Client: The target is the bacterial putative N-acetyltransferase YsnE: MLHYLRTTSSHSDFVALVRLLDADLKLRDGDDHAFYNQFNSIANIRHALLAYQGDTPVGCGALKAYDEQTLELKRMYVRPEYRRQGIARGLLSELERWAQELGYRQLILETGQAQPEAIALYRHSGWQLIPNYGQYAGVTNSVCMQKLLQP

The starting nanobody is: EVQLVESGGGLVQPGGSLTLSCAASGFPFSLWIMAWYRQAPGKKRELVAGINSDGITKYADSVKGRFTISRDNAKNSVYLQMNSLRAEDTAVYYCAARDEDYDSPAAEVRYWGQGTLVTVSS

Folding the sequences together gives this model.
């Protein structure tokens, strides 16, 4: 039975899924990744979402404040053996609903140009391309997207 | 265009000190993690120190207590103060910039400087 849990980045299942995300993305091995993650351990993500199939954590996502009216979507991941079952779309829908409940006007995200499946998911969920924002301004291999939330 | 330009390298005796500087342009410097890497002859490039947008610093164990990273967002510059230098610190030192999104598919060093040589020798 699929269900969602709203939590924080301190939840052990969220931490485990983020570790799987890092491995799946093949970002960096060894000391560099661990070194940079030390900056994350001080800043709490207050809005983390888990997807469970029964007692099994199968996917996650998170919202991080960007400004007074904007949340940034982070840490989207579904375990490979549970993909193509609508879990990623369900996580996204729940995070969008949560952002509305918190009173935010919009969601934004960044992803790499080499992530066509992620880009397709967001396009099919009503997200639109926008100029690169914030730290991604001028970064040519980044794709930024936005979804306006209903009042 | 993004540029990272290092300076301050040179020859120094063991136990001596040097300050490296890196001038940055072409990206939102104050929002990025800045780091110093080094590469000794025949070895892999290694991370030495990093400083995030909030000024929080982290160091490799081999330099902790001897090196200090700092940044000046008004001058778009990052610095590495190197004290108590040892022969093993001899390397080309590189300034590096990456975004703060540690779990993004693009979360890796995006920009590298050309490097500045530090030689620690008697």
């Amino acid at each position: 039975m699929l269900h969602y849990l709203r939590t924080t980045s301190s939840h052990s299942d969220f931490v485990a899924l983020v570790r799987l995300l890092d491995a799946d993305l093949k970002l960096r091995d060894g000391d560099d990744h661990a070194f940079y993650n030390q900056f994350n351990s001080i800043a709490n993500i207050r809005h983390a979402l888990l997807a469970y199939q029964g007692d099994t954590p199968v996917g996650c996502g998170a919202l991080k404040a960007y400004d007074e009216q904007t949340l940034e979507l982070k840490r989207m991941y579904v375990r490979p053996e549970y993909r193509r079952q609508g879990i990623a779309r369900g996580l996204l829908s729940e995070l969008e609903r949560w952002a509305q409940e918190l009173g935010y006007r919009q969601l934004i995200l960044e992803t790499g140009q080499a992530q066509p499946e992620a880009i397709a998911l967001y396009r099919h969920s009503g997200w639109q391309l926008i100029p690169n924002y914030g730290q991604y301004a001028g970064v040519t291999n980044s794709v930024c997207m936005q979804k306006l939330l209903q009042p | 265009e993004v540029q990272l330009v290092e300076s301050g390298g040179g020859l120094v005796q063991p136990g001596g000190s040097l300050t490296l500087s890196c001038a940055a342009s072409g990206f939102p410097f104050s929002l990025w993690i800045m780091a110093w890497y080094r590469q000794a002859p025949g070895k892999k490039r290694e991370l030495v120190a990093g400083i995030n947008s909030d000024g929080i610093t982290k160091y490799a164990d081999s330099v902790k207590g001897r090196f200090t990273i700092s940044r000046d967002n008004a001058k778009n510059s990052v610095y590495l103060q190197m004290n108590s230098l040892r022969a093993e610190d001899t390397a080309v030192y590189y300034c590096a910039a990456r975004d703060e999104d540690y779990d993004s598919p693009a979360a890796e060093v995006r920009y590298w400087g050309q490097g500045t040589l530090v030689t620690v020798s008697s």

Consultant: Every structure and effect discussed here is a prediction, and none rests on a binding measurement.

Client: Numbering each chain sequentially, what does G50F in the nanobody's CDR2 do?

Consultant: It is predicted to be deleterious. Neither the start nor this mutant can be placed reliably on the target, so contacts cannot explain the cost of replacing glycine with a large aromatic residue. The start remains the current lead.

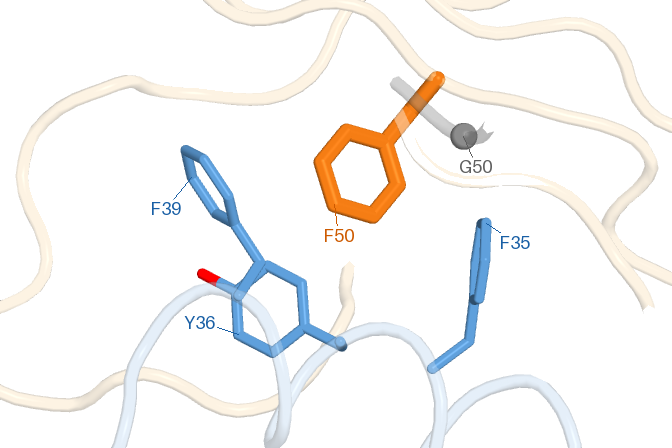
G50F is shown with target F35, Y36 and F39, with the old side chain in gray, the new one in orange and target residues in blue. Dashes in these pictures mark polar contacts in a single prediction; some don't hold up in repeat predictions, and the text doesn't count them.

Client: What about K58T, also in CDR2?

Consultant: This too is predicted to be deleterious. A long, positive side chain becomes short and neutral, but the binding mode is still uncertain, so I cannot point to a lost interaction. K58 stays.

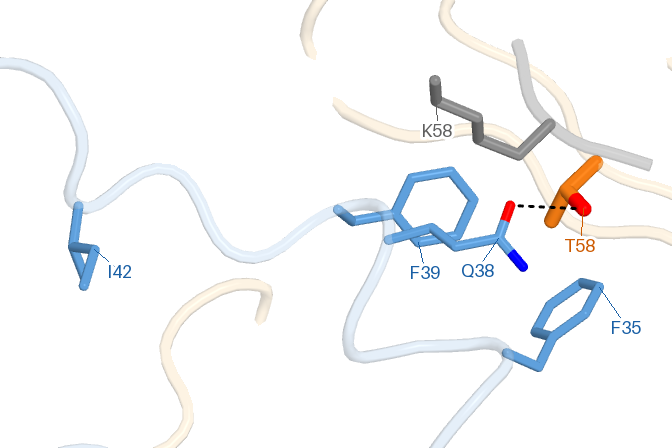
K58T is shown with target F35, Q38, F39 and I42.

Client: And E100G in CDR3?

Consultant: The predicted effect is deleterious, and E100 is kept. Glycine removes a negative charge and loosens the backbone, but no dependable complex emerges to show whether either matters.

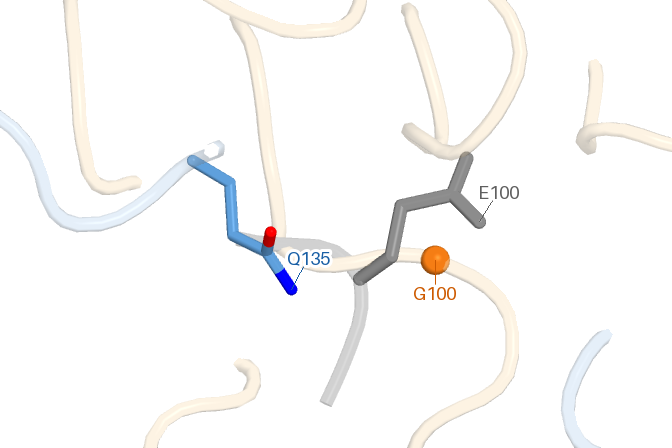
E100G appears beside target Q135.

Client: How does the same substitution fare further along CDR3, as E108G?

Consultant: It is predicted to be strongly beneficial. The nanobody now adopts a well-defined pose, in which G108 just grazes target D29. Glycine offers almost no contact itself, so the gain probably comes from what is removed: a glutamate here could repel D29 or crowd that helix. Extra backbone freedom may also help the loop settle. This mutant becomes the current lead.

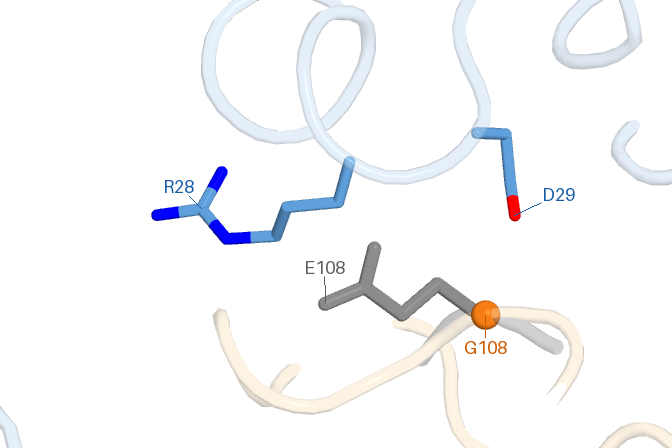
E108G is drawn with target R28 and D29.

Client: With G108 in place, what happens with A106L in CDR3?

Consultant: That mutation is predicted to be strongly deleterious. A106 lightly brushes target R28, G112 and N141, whereas the leucine mutant has no reliable placement. My inference is that the space between those residues admits a methyl group but little more. The lead keeps alanine.

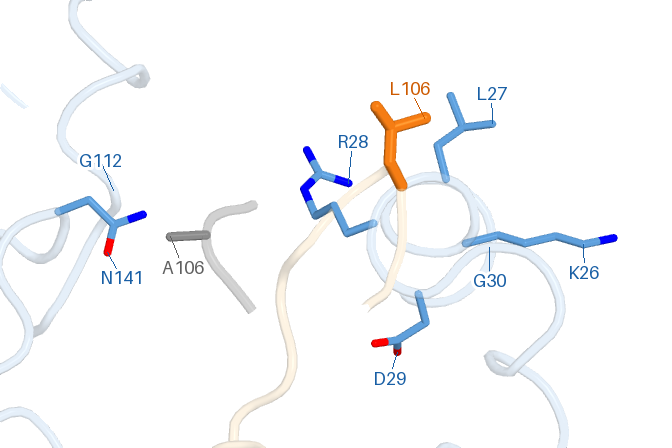
A106L is overlaid on the earlier design's pose, near target R28, D29, G112 and N141.

Client: And its neighbour, P105L?

Consultant: Again the prediction is strongly deleterious. P105 rests against target Q115, and its backbone hydrogen-bonds to target R28. With leucine, the complex becomes uncertain. Proline restricts the backbone and may hold CDR3 in a shape that suits these contacts, so it stays.

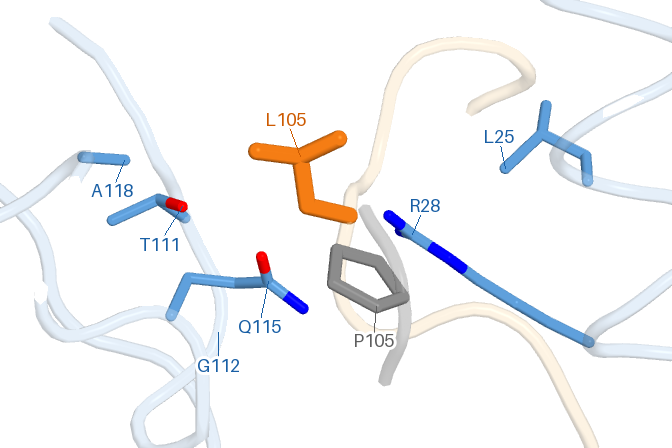
P105L is shown among target L25, R28, T111, G112, Q115 and A118.

Client: What comes of pairing W32Q in CDR1 with R110M in CDR3?

Consultant: Together they are predicted to be strongly deleterious. In the lead, both residues lie against target V139. W32 also hydrogen-bonds to the backbone of target Q135, and R110 to target N141. Glutamine lacks the broad indole surface and methionine cannot donate a side-chain hydrogen bond, so either could explain why the mutant has no convincing pose. Neither is retained.

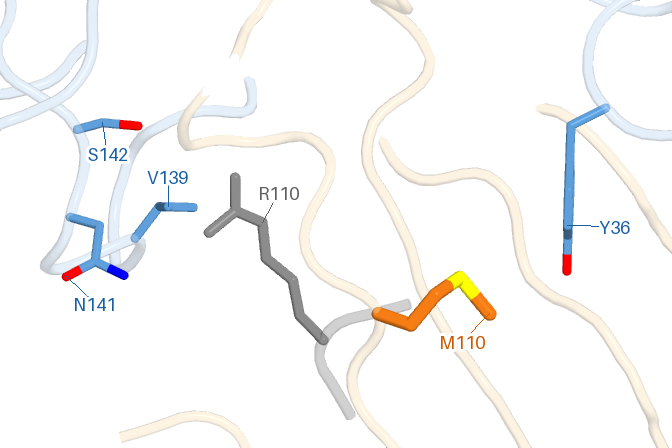
R110M is drawn with target Y36, V139, N141 and S142.

Client: How about E100Y with D101T, both in CDR3?

Consultant: A strongly deleterious effect is predicted, and the lead is unchanged. E100 hydrogen-bonds through its backbone to target Q135. D101 forms a salt bridge with target K74 and both touches and hydrogen-bonds to target Y136, although it sits near the like charge of target E110. The mutant cannot be positioned with confidence. Losing the salt bridge may outweigh any relief from repulsion, but the bulky new tyrosine could also be responsible.

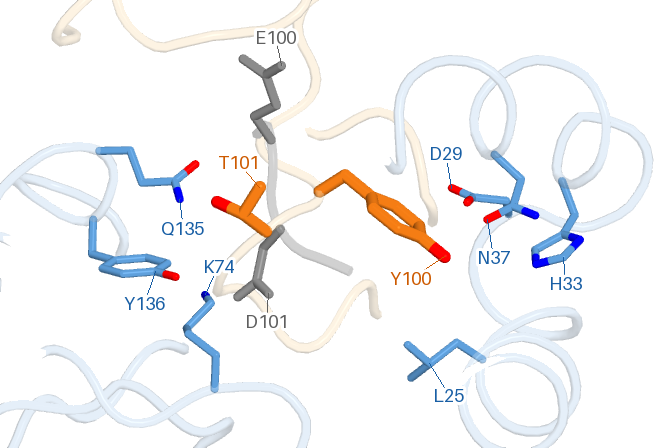
E100Y and D101T are overlaid on the earlier design's pose, with target residues including K74, Q135 and Y136.

Client: What does V109W do in the same loop?

Consultant: It is predicted to be highly deleterious. V109 sits against Y36 on a target helix, and tryptophan leaves the binding mode unresolved. Both side chains are hydrophobic, which suggests that the trouble is size or shape. Valine stays.

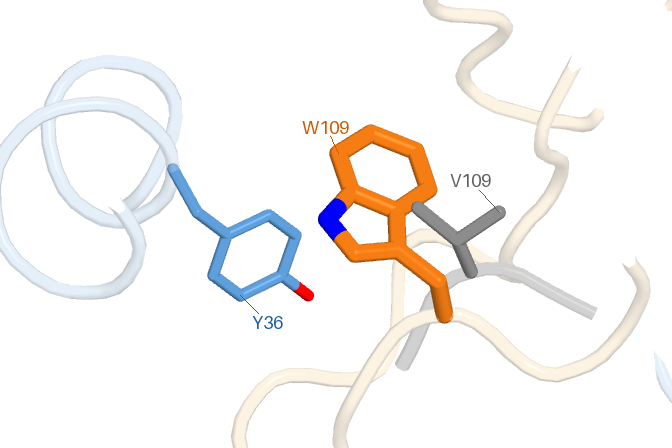
V109W appears beside target Y36.

Client: And R98N, near the beginning of CDR3?

Consultant: The prediction is strongly deleterious. R98 makes a salt bridge with target D29 and leans on target Y36. Asparagine has neither the charge nor the reach, which plausibly explains why the mutant lacks a trustworthy pose. The current lead still carries only E108G.

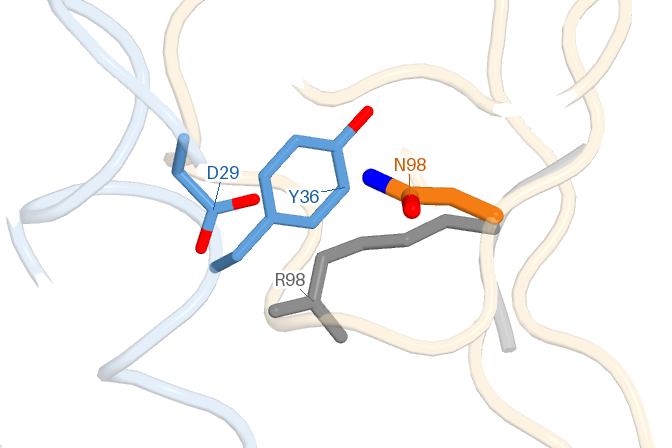
R98N is overlaid on the earlier design's pose, beside target D29 and Y36.

Client: What if CDR3 takes D99F and D103N together?

Consultant: The pair is predicted to be beneficial and joins the current lead. D99 only skims target Q135, while phenylalanine lies against Q135, Y136 and V139 in that target loop. D103 has salt bridges to target K74 and R75 and a hydrogen bond to the R75 backbone. Asparagine gives up the salt bridges and rests on target L21 and R75.

Elsewhere, binder D101 gains a backbone hydrogen bond to target Q135, and binder Y102 gains contact with target D22 and a hydrogen bond to target H33. Binder I56 and Y102 leave target F39, and binder R110 leaves target V139. Better nonpolar packing at position 99 is a reasonable explanation, but neither mutation can be credited alone.

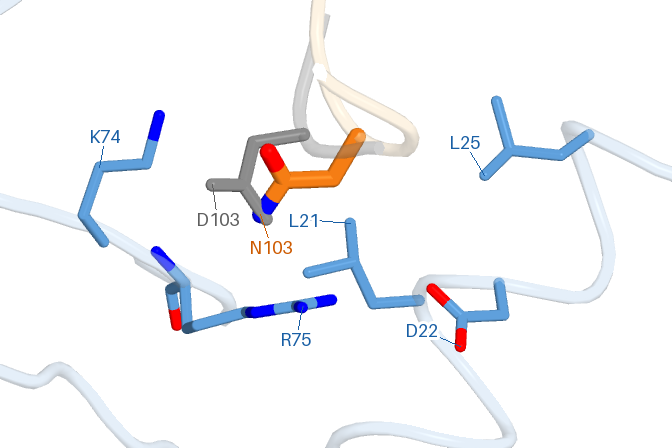
D103N is shown with target L21, D22, L25, K74 and R75.

Client: What follows from changing position 99 again, with F99L?

Consultant: Leucine is predicted to be beneficial, making this mutant the current lead. It keeps the contacts with target Q135 and Y136 but lets go of V139. Binder R110 then regains its contact with target V139 and hydrogen-bonds to target N141. The smaller hydrophobic side chain seems to cover enough of the loop while leaving room for the arginine.

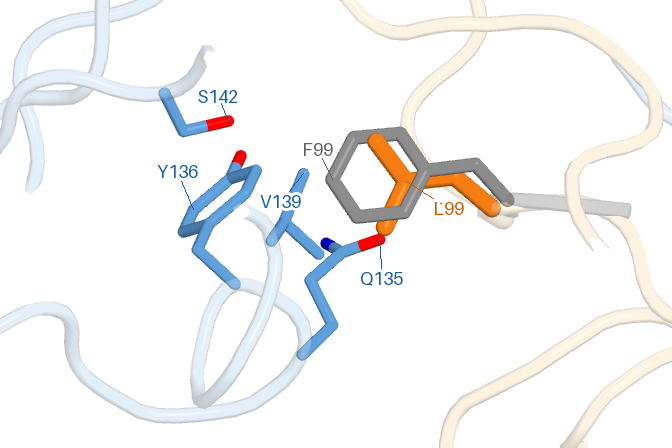
F99L is drawn with target Q135, Y136, V139 and S142.

Client: How does G108Y combined with R110K in CDR3 compare?

Consultant: That combination is predicted to be strongly deleterious and is not kept. Where glycine hardly meets target D29, tyrosine presses on target L25, R28 and D29. Lysine trades the arginine's contacts with target V139 and N141 for salt bridges to target D29 and D32. Binder P28, I56 and L99 pick up target A137, F39 and V139, respectively, but binder Y102 loses target L25, and binder P105 loses target T111 and G112. The new contacts look attractive individually, yet they may come at the price of unseating the middle of CDR3. The two mutations' shares are unclear.

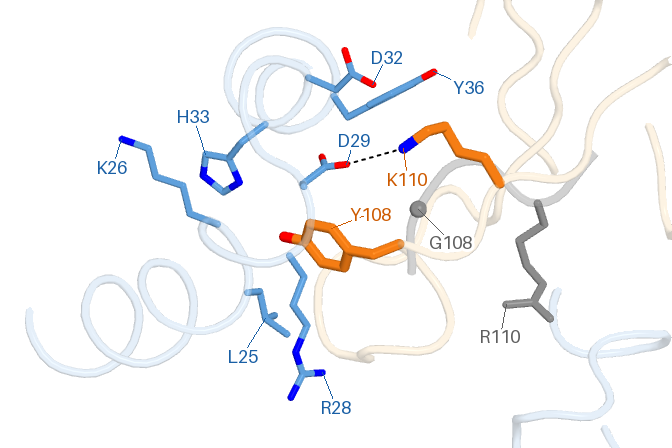
G108Y and R110K appear with target residues including L25, R28, D29 and D32.

Client: What about L31Q and W32S in CDR1?

Consultant: They are predicted to be highly deleterious as a pair. L31 lies against target G134 and Q135, whereas glutamine scarcely reaches Q135. W32 covers target Q135 and V139 and hydrogen-bonds to the Q135 backbone, whereas serine makes no lasting contact.

The pose also shifts. Binder E100 and D101 lose hydrogen bonds to target Q135 and Y136, respectively, and D101 moves away from target E110 and pairs with target K64. Binder N103 meets target K74 and the backbone of target L73. This suggests that the large CDR1 side chains help position the whole nanobody, and the lead keeps both.

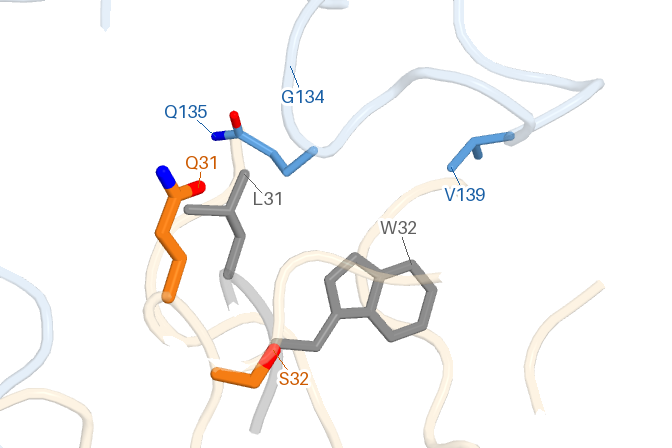
L31Q and W32S are shown with target G134, Q135 and V139.

Client: And G50F in CDR2, now on the current lead?

Consultant: Here it is predicted to be strongly deleterious. Glycine is only just in touch with target F35 and F39, and phenylalanine packs against both. Binder P28 and I56 gain contacts with target A137 and F39, and binder K58 hydrogen-bonds to target Q38. However, binder V109 loses target Y36, and binder R110 loses target V139 and N141. The ring may act as a wedge that disturbs CDR3. It fares worse in both backgrounds, so glycine stays.

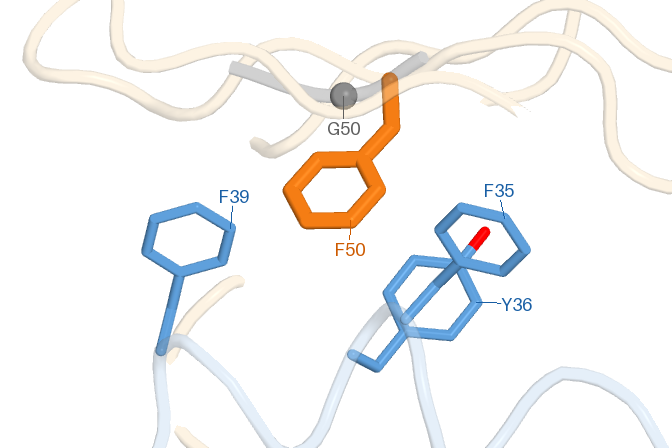
G50F is drawn beside target F35, Y36 and F39.

Client: Which design ranks best overall?

Consultant: The one carrying D99L, D103N and E108G, a combination predicted to be strongly beneficial relative to the start, with a confidently modelled interface: EVQLVESGGGLVQPGGSLTLSCAASGFPFSLWIMAWYRQAPGKKRELVAGINSDGITKYADSVKGRFTISRDNAKNSVYLQMNSLRAEDTAVYYCAARLEDYNSPAAGVRYWGQGTLVTVSS

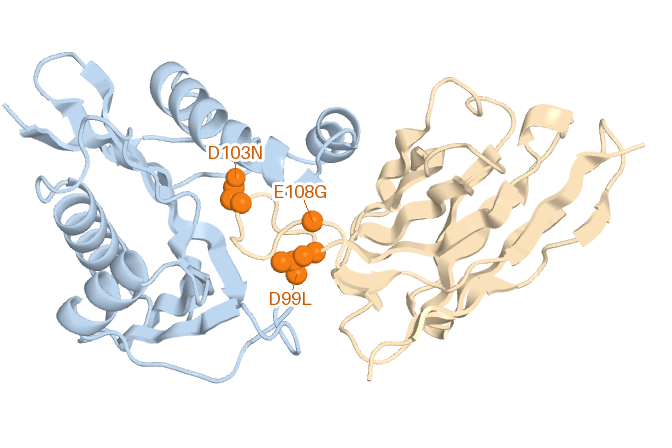
The whole final complex is shown with the target in pale blue, the binder in pale orange and side chains that differ from the start as orange spheres.

Client: So what does this target want from a binder?

Consultant: The predictions favor covering the target's G134 to N141 loop with binder L31, W32, L99 and R110, which combine nonpolar surface with hydrogen bonds. Leucine suits position 99 better than phenylalanine.

Along the target's helices, they favor a long, positive residue at binder position 98 to meet target D29, and a compact hydrophobic one at 109 against target Y36. Binder I33, Y37, L47, K58 and Y102 also line this face in the model, though their individual contributions are less certain. Binder D101 supplies an acid for target K74, and a neutral N103 is compatible with target R75, but the evidence at positions 31, 32, 101, 103 and 110 comes only from paired mutations.

The predictions also favor proline at binder position 105 and small residues at 50, 106 and 108. They disfavor an acid at 108 beside target D29, and extra bulk at 50, 106 or 109. A larger side chain that makes new contacts can still be a poor trade if its neighbours lose theirs.